Engineer: A helix lysine is the landmark of this site, with several heavy-chain residues gathered around it. The target is a bacterial cupin domain-containing protein, and the binder is an antibody Fv.

Target: MVIKELLEKLETSPIPVAGALHAGENFRVLVLAFKKGMILKEHKAHTPGKLTVVNGRVVYTEGEKKIPLSVYEHTDIPLGIPHTVEALEDSVCFLTQG

Starting design: VH: QVQLVQSGAEVKKPGASVKVSCKAFGYISSSNDAHWVRQAPGQGLEWVGWIHPDLSWTRYAQKFQGRVTMTRDTSISTAYMELSRLRSDDTAVYYCARFGFVGRKLRSSWGQGTMVTVSS VL: DIQMTQSPSSVSASVGDRVTIACQASQYIDDKLNWYQQRPGKAPQLLIYKASKLASGVPSRFSGSGSGTDFTLTINSLQPEDFATYYCQQTKEFPLTFGGGTKLEIK

Structure prediction before any mutation:
């Protein structure tokens, strides 16, 4: 019930929420949830990953590169490069790593 | 559901550092984030900060910025709060707390508290 | 930071009484408010979240109301175990500030 739990937590959170959907020795799938206008502030990934929009719409920013992502679209997140994700709508994303 | 057990009381001198641990037992929720709250003797609750280890996120109250570091070791289900350059007004009980749902209702889980005493 | 003001700072009451405790935010926080109970020598426990929702395991004699800046915790038919200190906390934005507390004492 990870996604449902995160959506409930989102109702009381001032920032995006996240939790593990599934994890093994060599991989991890995180769920990220946003209210419209929330920003996952600039940070660096420790592991290469792929951000996929399951619901809503976000903008992925990496330096000068801005990638709008709507439902079922995705982008790669390279190792060690600062990036930001902003929700243009209430959104749910998967972050796959591994 | 989840039980939080904190490390024991500490007595420190001004200028020292303290590292408090908070180990989780039992059901592990989908979210691993945790809050730290302190309470000076006879005083109210004060939010210290928050950590979300899966996103490597922390947020600290401004008065602790630069002196507090929150970390975790997921292999032993333990969160840590380290407070440096201690002074006498840091004397307090420090609590860790987590929030999760039981059915459709939110529930809080709190550690037993760790007394940190800062004295000459 | 959002400042949270509780009133009164203390109240004396008898078993069976109805008690109300007020909490005011320094700016609009919608319904992003929690209430906690702390018994002497114990950690706090969540009573109410999102202004009016009962936390798991909390008796129905507790209720919360309000939105925006003005909030109230009500305890109907006070029981011996309800003598404690009560705190509000805004959850709208970091830092998640607490009110100063209201100590409920037996008369």
């Amino acid at each position: 019930m990870v996604i449902k739990e995160l959506l409930e937590k989102l109702e009381t959170s001032p920032i995006p929420v996240a939790g593990a959907l599934h994890a093994g020795e060599n991989f991890r799938v995180l769920v990220l949830a946003f209210k419209k206008g929330m920003i996952l502030k600039e940070h660096k990934a420790h592991t290469p990953g792929k951000l996929t929009v399951v619901n809503g719409r976000v903008v992925y920013t990496e330096g000068e590169k801005k990638i709008p992502l709507s439902v079922y679209e995705h982008t790669d997140i390279p190792l060690g490069i600062p990036h930001t994700v902003e929700a243009l709508e209430d959104s749910v994303c998967f972050l796959t790593q591994g | 559901q989840v039980q939080l057990v904190q490390s024991g009381a500490e007595v420190k001198k001004p200028g020292a550092s303290v590292k408090v641990s908070c180990k989780a037992f039992g059901y592990i929720s989908s979210s691993n984030d945790a809050h730290w709250v302190r309470q000076a003797p006879g005083q109210g609750l004060e939010w210290v900060g928050w950590i979300h280890p899966d996103l490597s996120w922390t947020r600290y109250a401004q008065k602790f910025q630069g002196r507090v570091t929150m970390t975790r070791d997921t292999s032993i289900s333990t969160a840590y709060m380290e407070l440096s350059r201690l002074r006498s007004d840091d004397t307090a009980v420090y609590y860790c707390a987590r929030f999760g749902f039981v059915g459709r209702k939110l529930r809080s889980s709190w550690g037993q508290g760790t007394m940190v005493t800062v004295s000459s | 930071d959002i400042q949270m003001t509780q009133s009164p700072s203390s109240v004396s009451a008898s078993v069976g009484d109805r008690v109300t405790i007020a909490c005011q935010a320094s700016q609009y926080i919608d319904d992003k408010l929690n209430w906690y109970q702390q018994r002497p020598g114990k950690a706090p426990q969540l009573l109410i979240y999102k202004a009016s929702k009962l936390a798991s395991g909390v008796p129905s004699r507790f209720s919360g109301s309000g939105s925006g800046t003005d909030f109230t915790l009500t305890i109907n038919s006070l029981q011996p175990e309800d003598f404690a200190t009560y705190y509000c906390q805004q959850t709208k934005e970091f830092p998640l500030t607490f009110g100063g507390g209201t100590k409920l004492e037996i008369k």

Analyst: That lysine is K9. Numbering is sequential along each chain, with binder residues marked VH or VL and target residues unmarked. Nothing here is measured: structures and outcomes alike are computed predictions. Each variant is compared with the parent sequence, the best design so far.

Engineer: VL F94, in CDR-L3, rests against the target loop at P14 and I15. Does VL F94D compromise predicted binding?

Analyst: Yes, it does, and no reliable pose emerges. A charged carboxylate is probably a poor substitute for a ring covering nonpolar side chains.

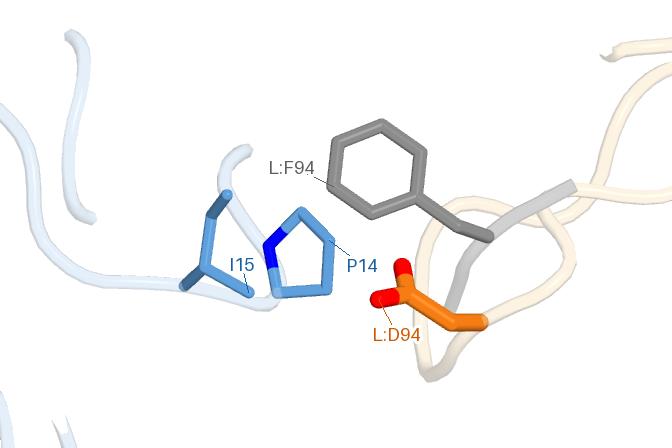
VL F94D beside P14 and I15, with the old side chain gray, the new one orange and target residues blue. Dashes in these pictures mark polar contacts in a single prediction; a bond that most other predictions lack is treated as absent in the text.

Engineer: VH S30, in CDR-H1, touches V2 and hydrogen-bonds to E5 and, backbone to backbone, A20. VH D54, in CDR-H2, touches L30 and holds R28 by a salt bridge and a backbone hydrogen bond. Does VH S30T+D54I weaken or strengthen the association?

Analyst: Neither, as modelled, so the parent sequence stays. Both new residues lie against A20, and VH I54 also meets G19. VH S29 gains a bond to E5, and VH S31 replaces VH F99 in bonding K9 through the backbone. The gains may offset the lost polar contacts.

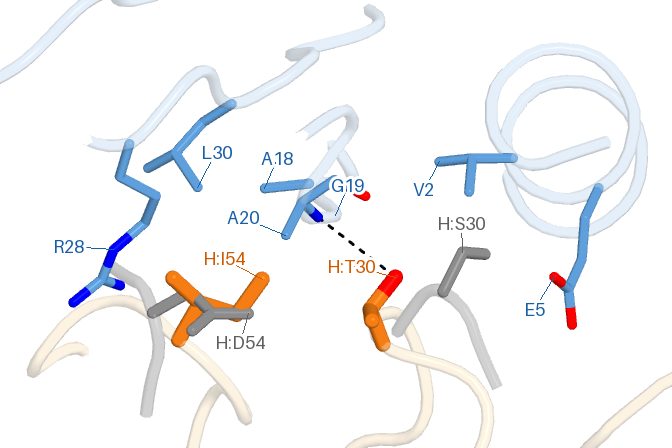
VH S30T+D54I with V2, E5, G19, A20, R28 and L30.

Engineer: VL L96, in CDR-L3, grazes P14. Pick the word for VL L96Y's predicted binding: stronger or weaker?

Analyst: Weaker. The binder cannot be placed with confidence, so it is only a guess that tyrosine is too bulky here.

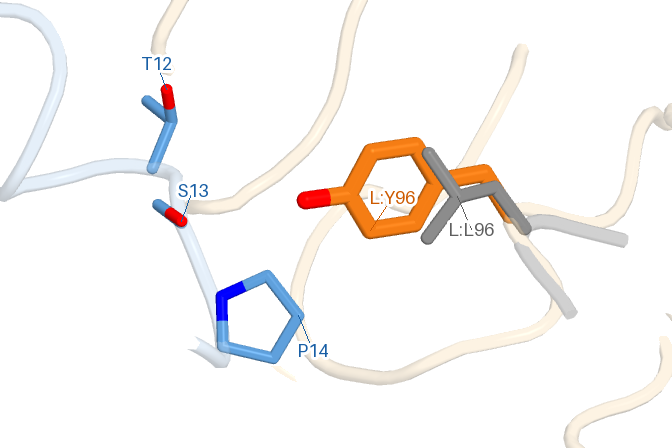
VL L96Y near T12, S13 and P14.

Engineer: VH D33, in CDR-H1, forms a salt bridge with K9. True or false: VH D33T would cost some binding.

Analyst: True, a loss is predicted, and the pose becomes uncertain. Neutral threonine cannot pair with lysine's charge, which plausibly matters in this parent sequence.

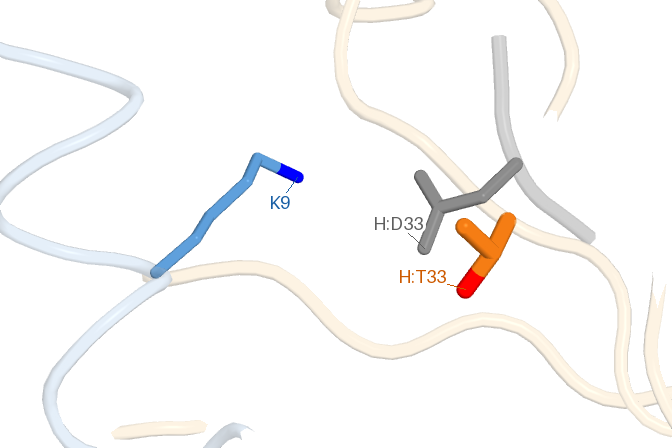
VH D33T beside K9.

Engineer: Back to VL F94 and its contacts with P14 and I15. Would swapping the parent sequence for VL F94S improve our hit?

Analyst: No, it's a predicted setback, again without a dependable pose. Serine and aspartate both fall short, suggesting that losing the ring hurts even without an added charge.

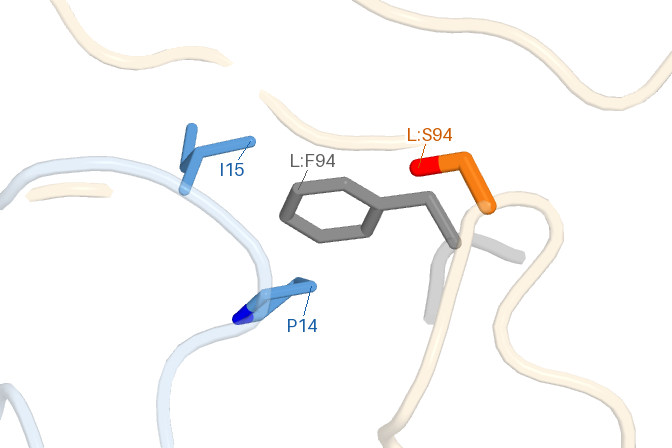
VL F94S beside P14 and I15.

Engineer: VH S31, in CDR-H1, leans on K9 and hydrogen-bonds to it. Does VH S31F compromise binding?

Analyst: No, it's predicted to match the parent sequence, which stays. Phenylalanine finds no lasting contact, so the serine's bond seems dispensable here.

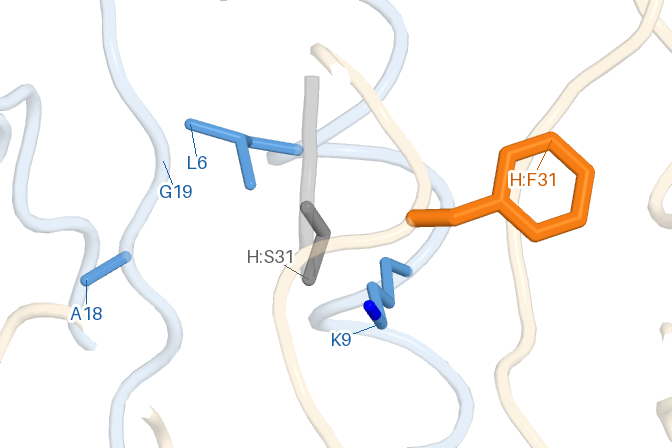
VH S31F with L6, K9, A18 and G19.

Engineer: VH S31Y replaces that same partner of K9. Does it weaken or strengthen the association?

Analyst: It's expected to do neither, and isn't kept. Tyrosine only brushes K9. Apparently either ring is tolerated without adding anything.

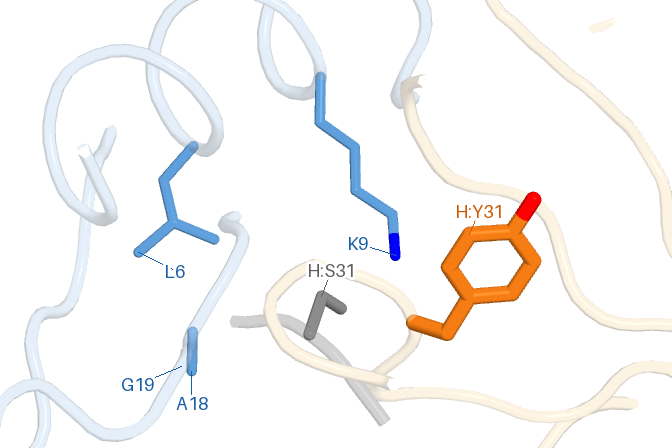
VH S31Y with L6, K9, A18 and G19.

Engineer: VH S30 contacts V2, E5 and A20, while VL K32, in CDR-L1, lies against E11. Is binding stronger or weaker with VH S30G + VL K32L?

Analyst: Neither; it's computed to be about equal, and the parent sequence stays. Glycine retains the backbone bond to A20, which needs no side chain, and leucine skims E11 and T12. The old side chains may contribute little, though opposing effects could cancel.

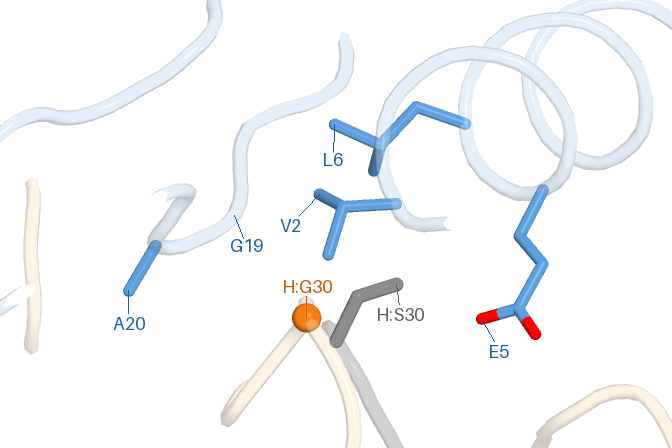
VH S30G with V2, E5, L6, G19 and A20.

Engineer: VH L55, in CDR-H2, sits against A18, and VL T91, in CDR-L3, just reaches T12 and P14. Would moving to VH L55I + VL T91R improve our hit?

Analyst: Yes, it's a predicted improvement and becomes the parent sequence. Both positions keep their contacts, while VH S31 gains a hydrogen bond to the A18 backbone. A subtle repositioning may help, but this pair alone cannot tell us which mutation matters.

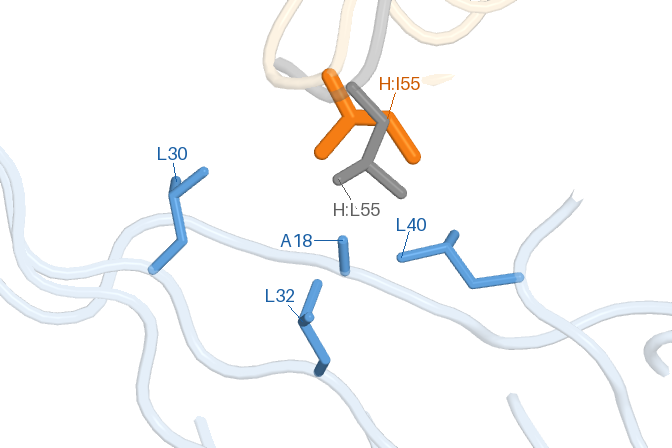
VH L55I with A18, L30, L32 and L40.

Engineer: VH P53, in CDR-H2, has no consistent contact with the target. Does VH P53L compromise binding?

Analyst: No, predicted binding improves, and the mutation is kept. Leucine makes no stable contact either. VH W57 moves from I15 to A18, while VH S31 and VH I55 lose their A18 contacts. Removing proline's backbone constraint may let the loop settle differently.

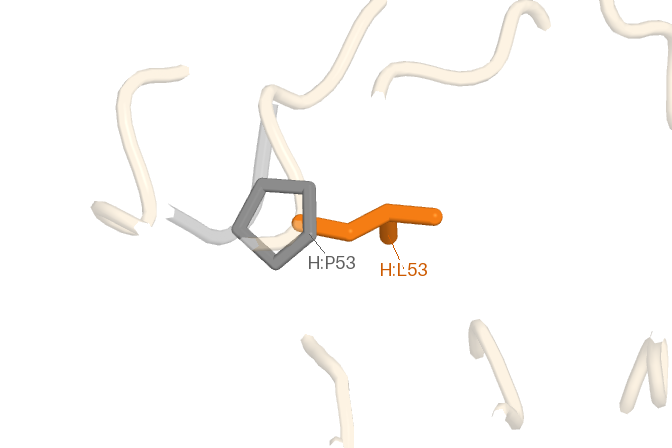
VH P53L, with no target residue near enough to draw.

Engineer: VH D54 now has just its backbone hydrogen bond to R28. Does VH D54F weaken or strengthen the association?

Analyst: It strengthens the modelled association and carries forward. The backbone bond survives, and new hydrogen bonds link VH S29 to E5, VH S30 to K9 and VH N32 to A18. VH D33 loses its K9 salt bridge, and some packing on V2 and K9 goes too. With aspartate no longer paired to R28, a ring may better suit the nonpolar surface nearby.

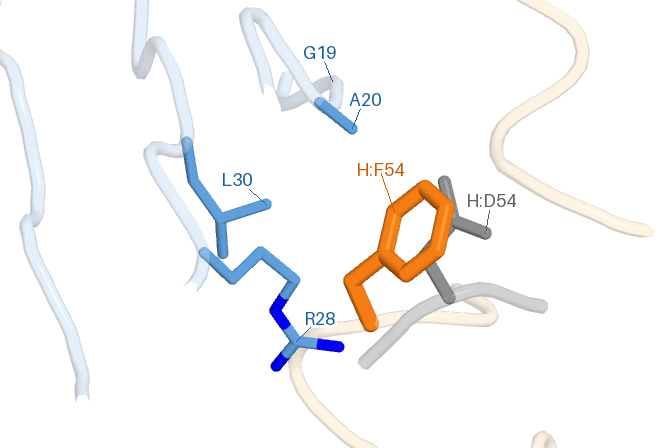
VH D54F with G19, A20, R28 and L30.

Engineer: VH S30 now touches and hydrogen-bonds to E5, and its backbone bonds to K9. True or false: VH S30W would cost some binding.

Analyst: True, and the predicted loss is large. Tryptophan finds no steady partner. The VH D33 bridge to K9 returns, but VH S29 loses E5 and VL K53 loses a salt bridge to E8. Threonine and glycine are tolerated in the paired variants, so bulk is the likely problem.

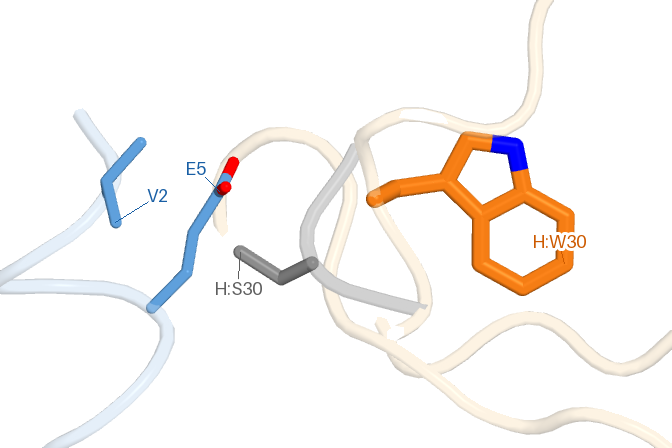
VH S30W near V2 and E5.

Engineer: VL R91 only brushes T12 and P14. Would reverting it with VL R91T improve our hit?

Analyst: No, it's a computed setback, so arginine stays. Threonine makes the same faint contacts, and VH F54 gains one with G19. This isolates a benefit of arginine that the contacts don't explain.

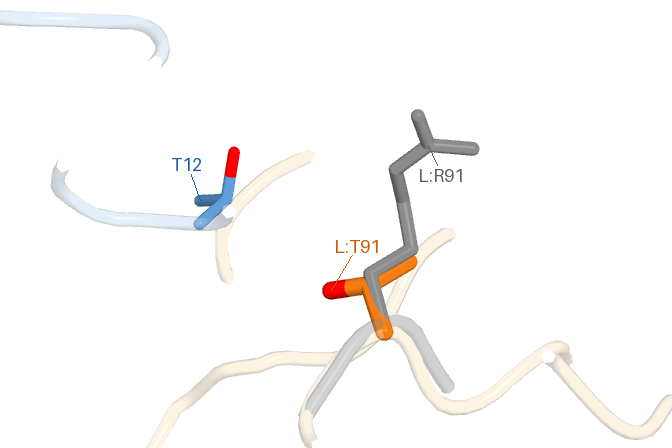
VL R91T near T12.

Engineer: VH N32, in CDR-H1, lies against A18 and G19 and hydrogen-bonds to the A18 backbone. Does VH N32D compromise binding?

Analyst: No, it's a predicted improvement and joins the parent sequence. The pose shifts: VH S30 leaves E5 and K9 to nestle against A20 and bond to its backbone, while VH S31 bonds to E5. The aspartate itself sits near negatively charged E5, normally unfavorable, so the gain probably comes from the rearrangement.

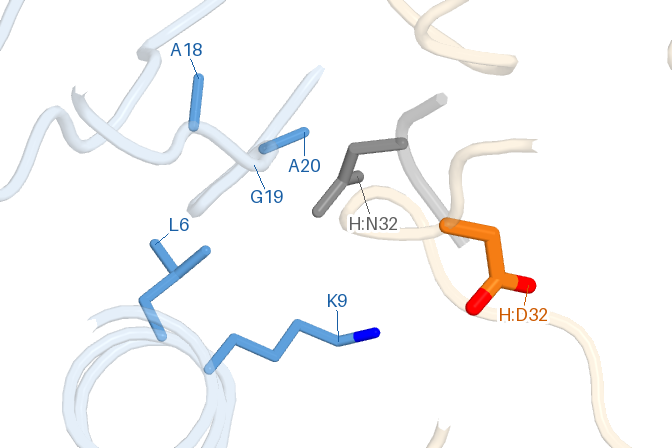
VH N32D with L6, K9, A18, G19 and A20.

Engineer: VH H52, in CDR-H2, rests on A18 and hydrogen-bonds to its backbone. Does VH H52R weaken or strengthen the association?

Analyst: It greatly weakens the predicted association. Arginine instead bonds to the P16 backbone and touches V17. VH S31 gains bonds to K9, but VL Y49 loses T12. Compact histidine likely fits the strand at a spacing that the longer arginine cannot keep.

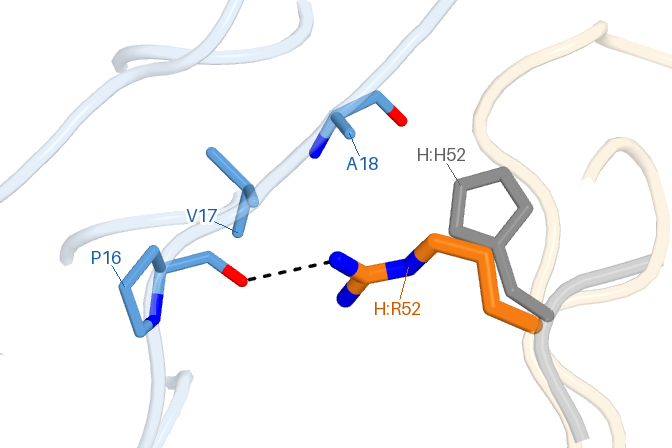
VH H52R with P16, V17 and A18.

Engineer: Which design comes out best overall?

Analyst: The one carrying VH N32D+P53L+D54F+L55I and VL T91R. Its predicted binding is far better than the starting design's, and its interface is modelled with confidence.

Final design: VH: QVQLVQSGAEVKKPGASVKVSCKAFGYISSSDDAHWVRQAPGQGLEWVGWIHLFISWTRYAQKFQGRVTMTRDTSISTAYMELSRLRSDDTAVYYCARFGFVGRKLRSSWGQGTMVTVSS VL: DIQMTQSPSSVSASVGDRVTIACQASQYIDDKLNWYQQRPGKAPQLLIYKASKLASGVPSRFSGSGSGTDFTLTINSLQPEDFATYYCQQRKEFPLTFGGGTKLEIK

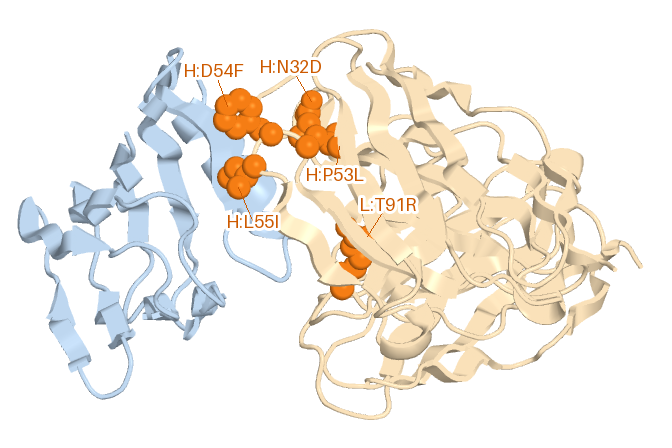
The whole final complex, with the target pale blue, the binder pale orange and side chains that differ from the start as orange spheres.

Engineer: What does this target want from a binder?

Analyst: The predictions favor nonpolar cover for the loop and strands. Aromatic VL F94 covers P14 and I15, with VH W50 also on I15. VH F54 lies on A20 and L30, VH I55 on L30, and VH W57 on A18 and L40. Among them, VH H52 supplies a hydrogen bond to the A18 backbone.

Along the helix, they favor polar partners for the acidic residues: VH S29 and VH S31 bond to E5, while VH R104 and VL K50 form salt bridges with E8 and E11, respectively, though no variant tests those bridges directly. K9 ends up against VH S31. Leucine at VH 53, aspartate at VH 32 and arginine at VL 91 seem to help indirectly.

The predictions favor keeping VH 30 small, and avoiding arginine at VH 52, small polar residues at VL 94 and tyrosine at VL 96. Threonine at VH 33 is also disfavored, at least while the aspartate there pairs with K9.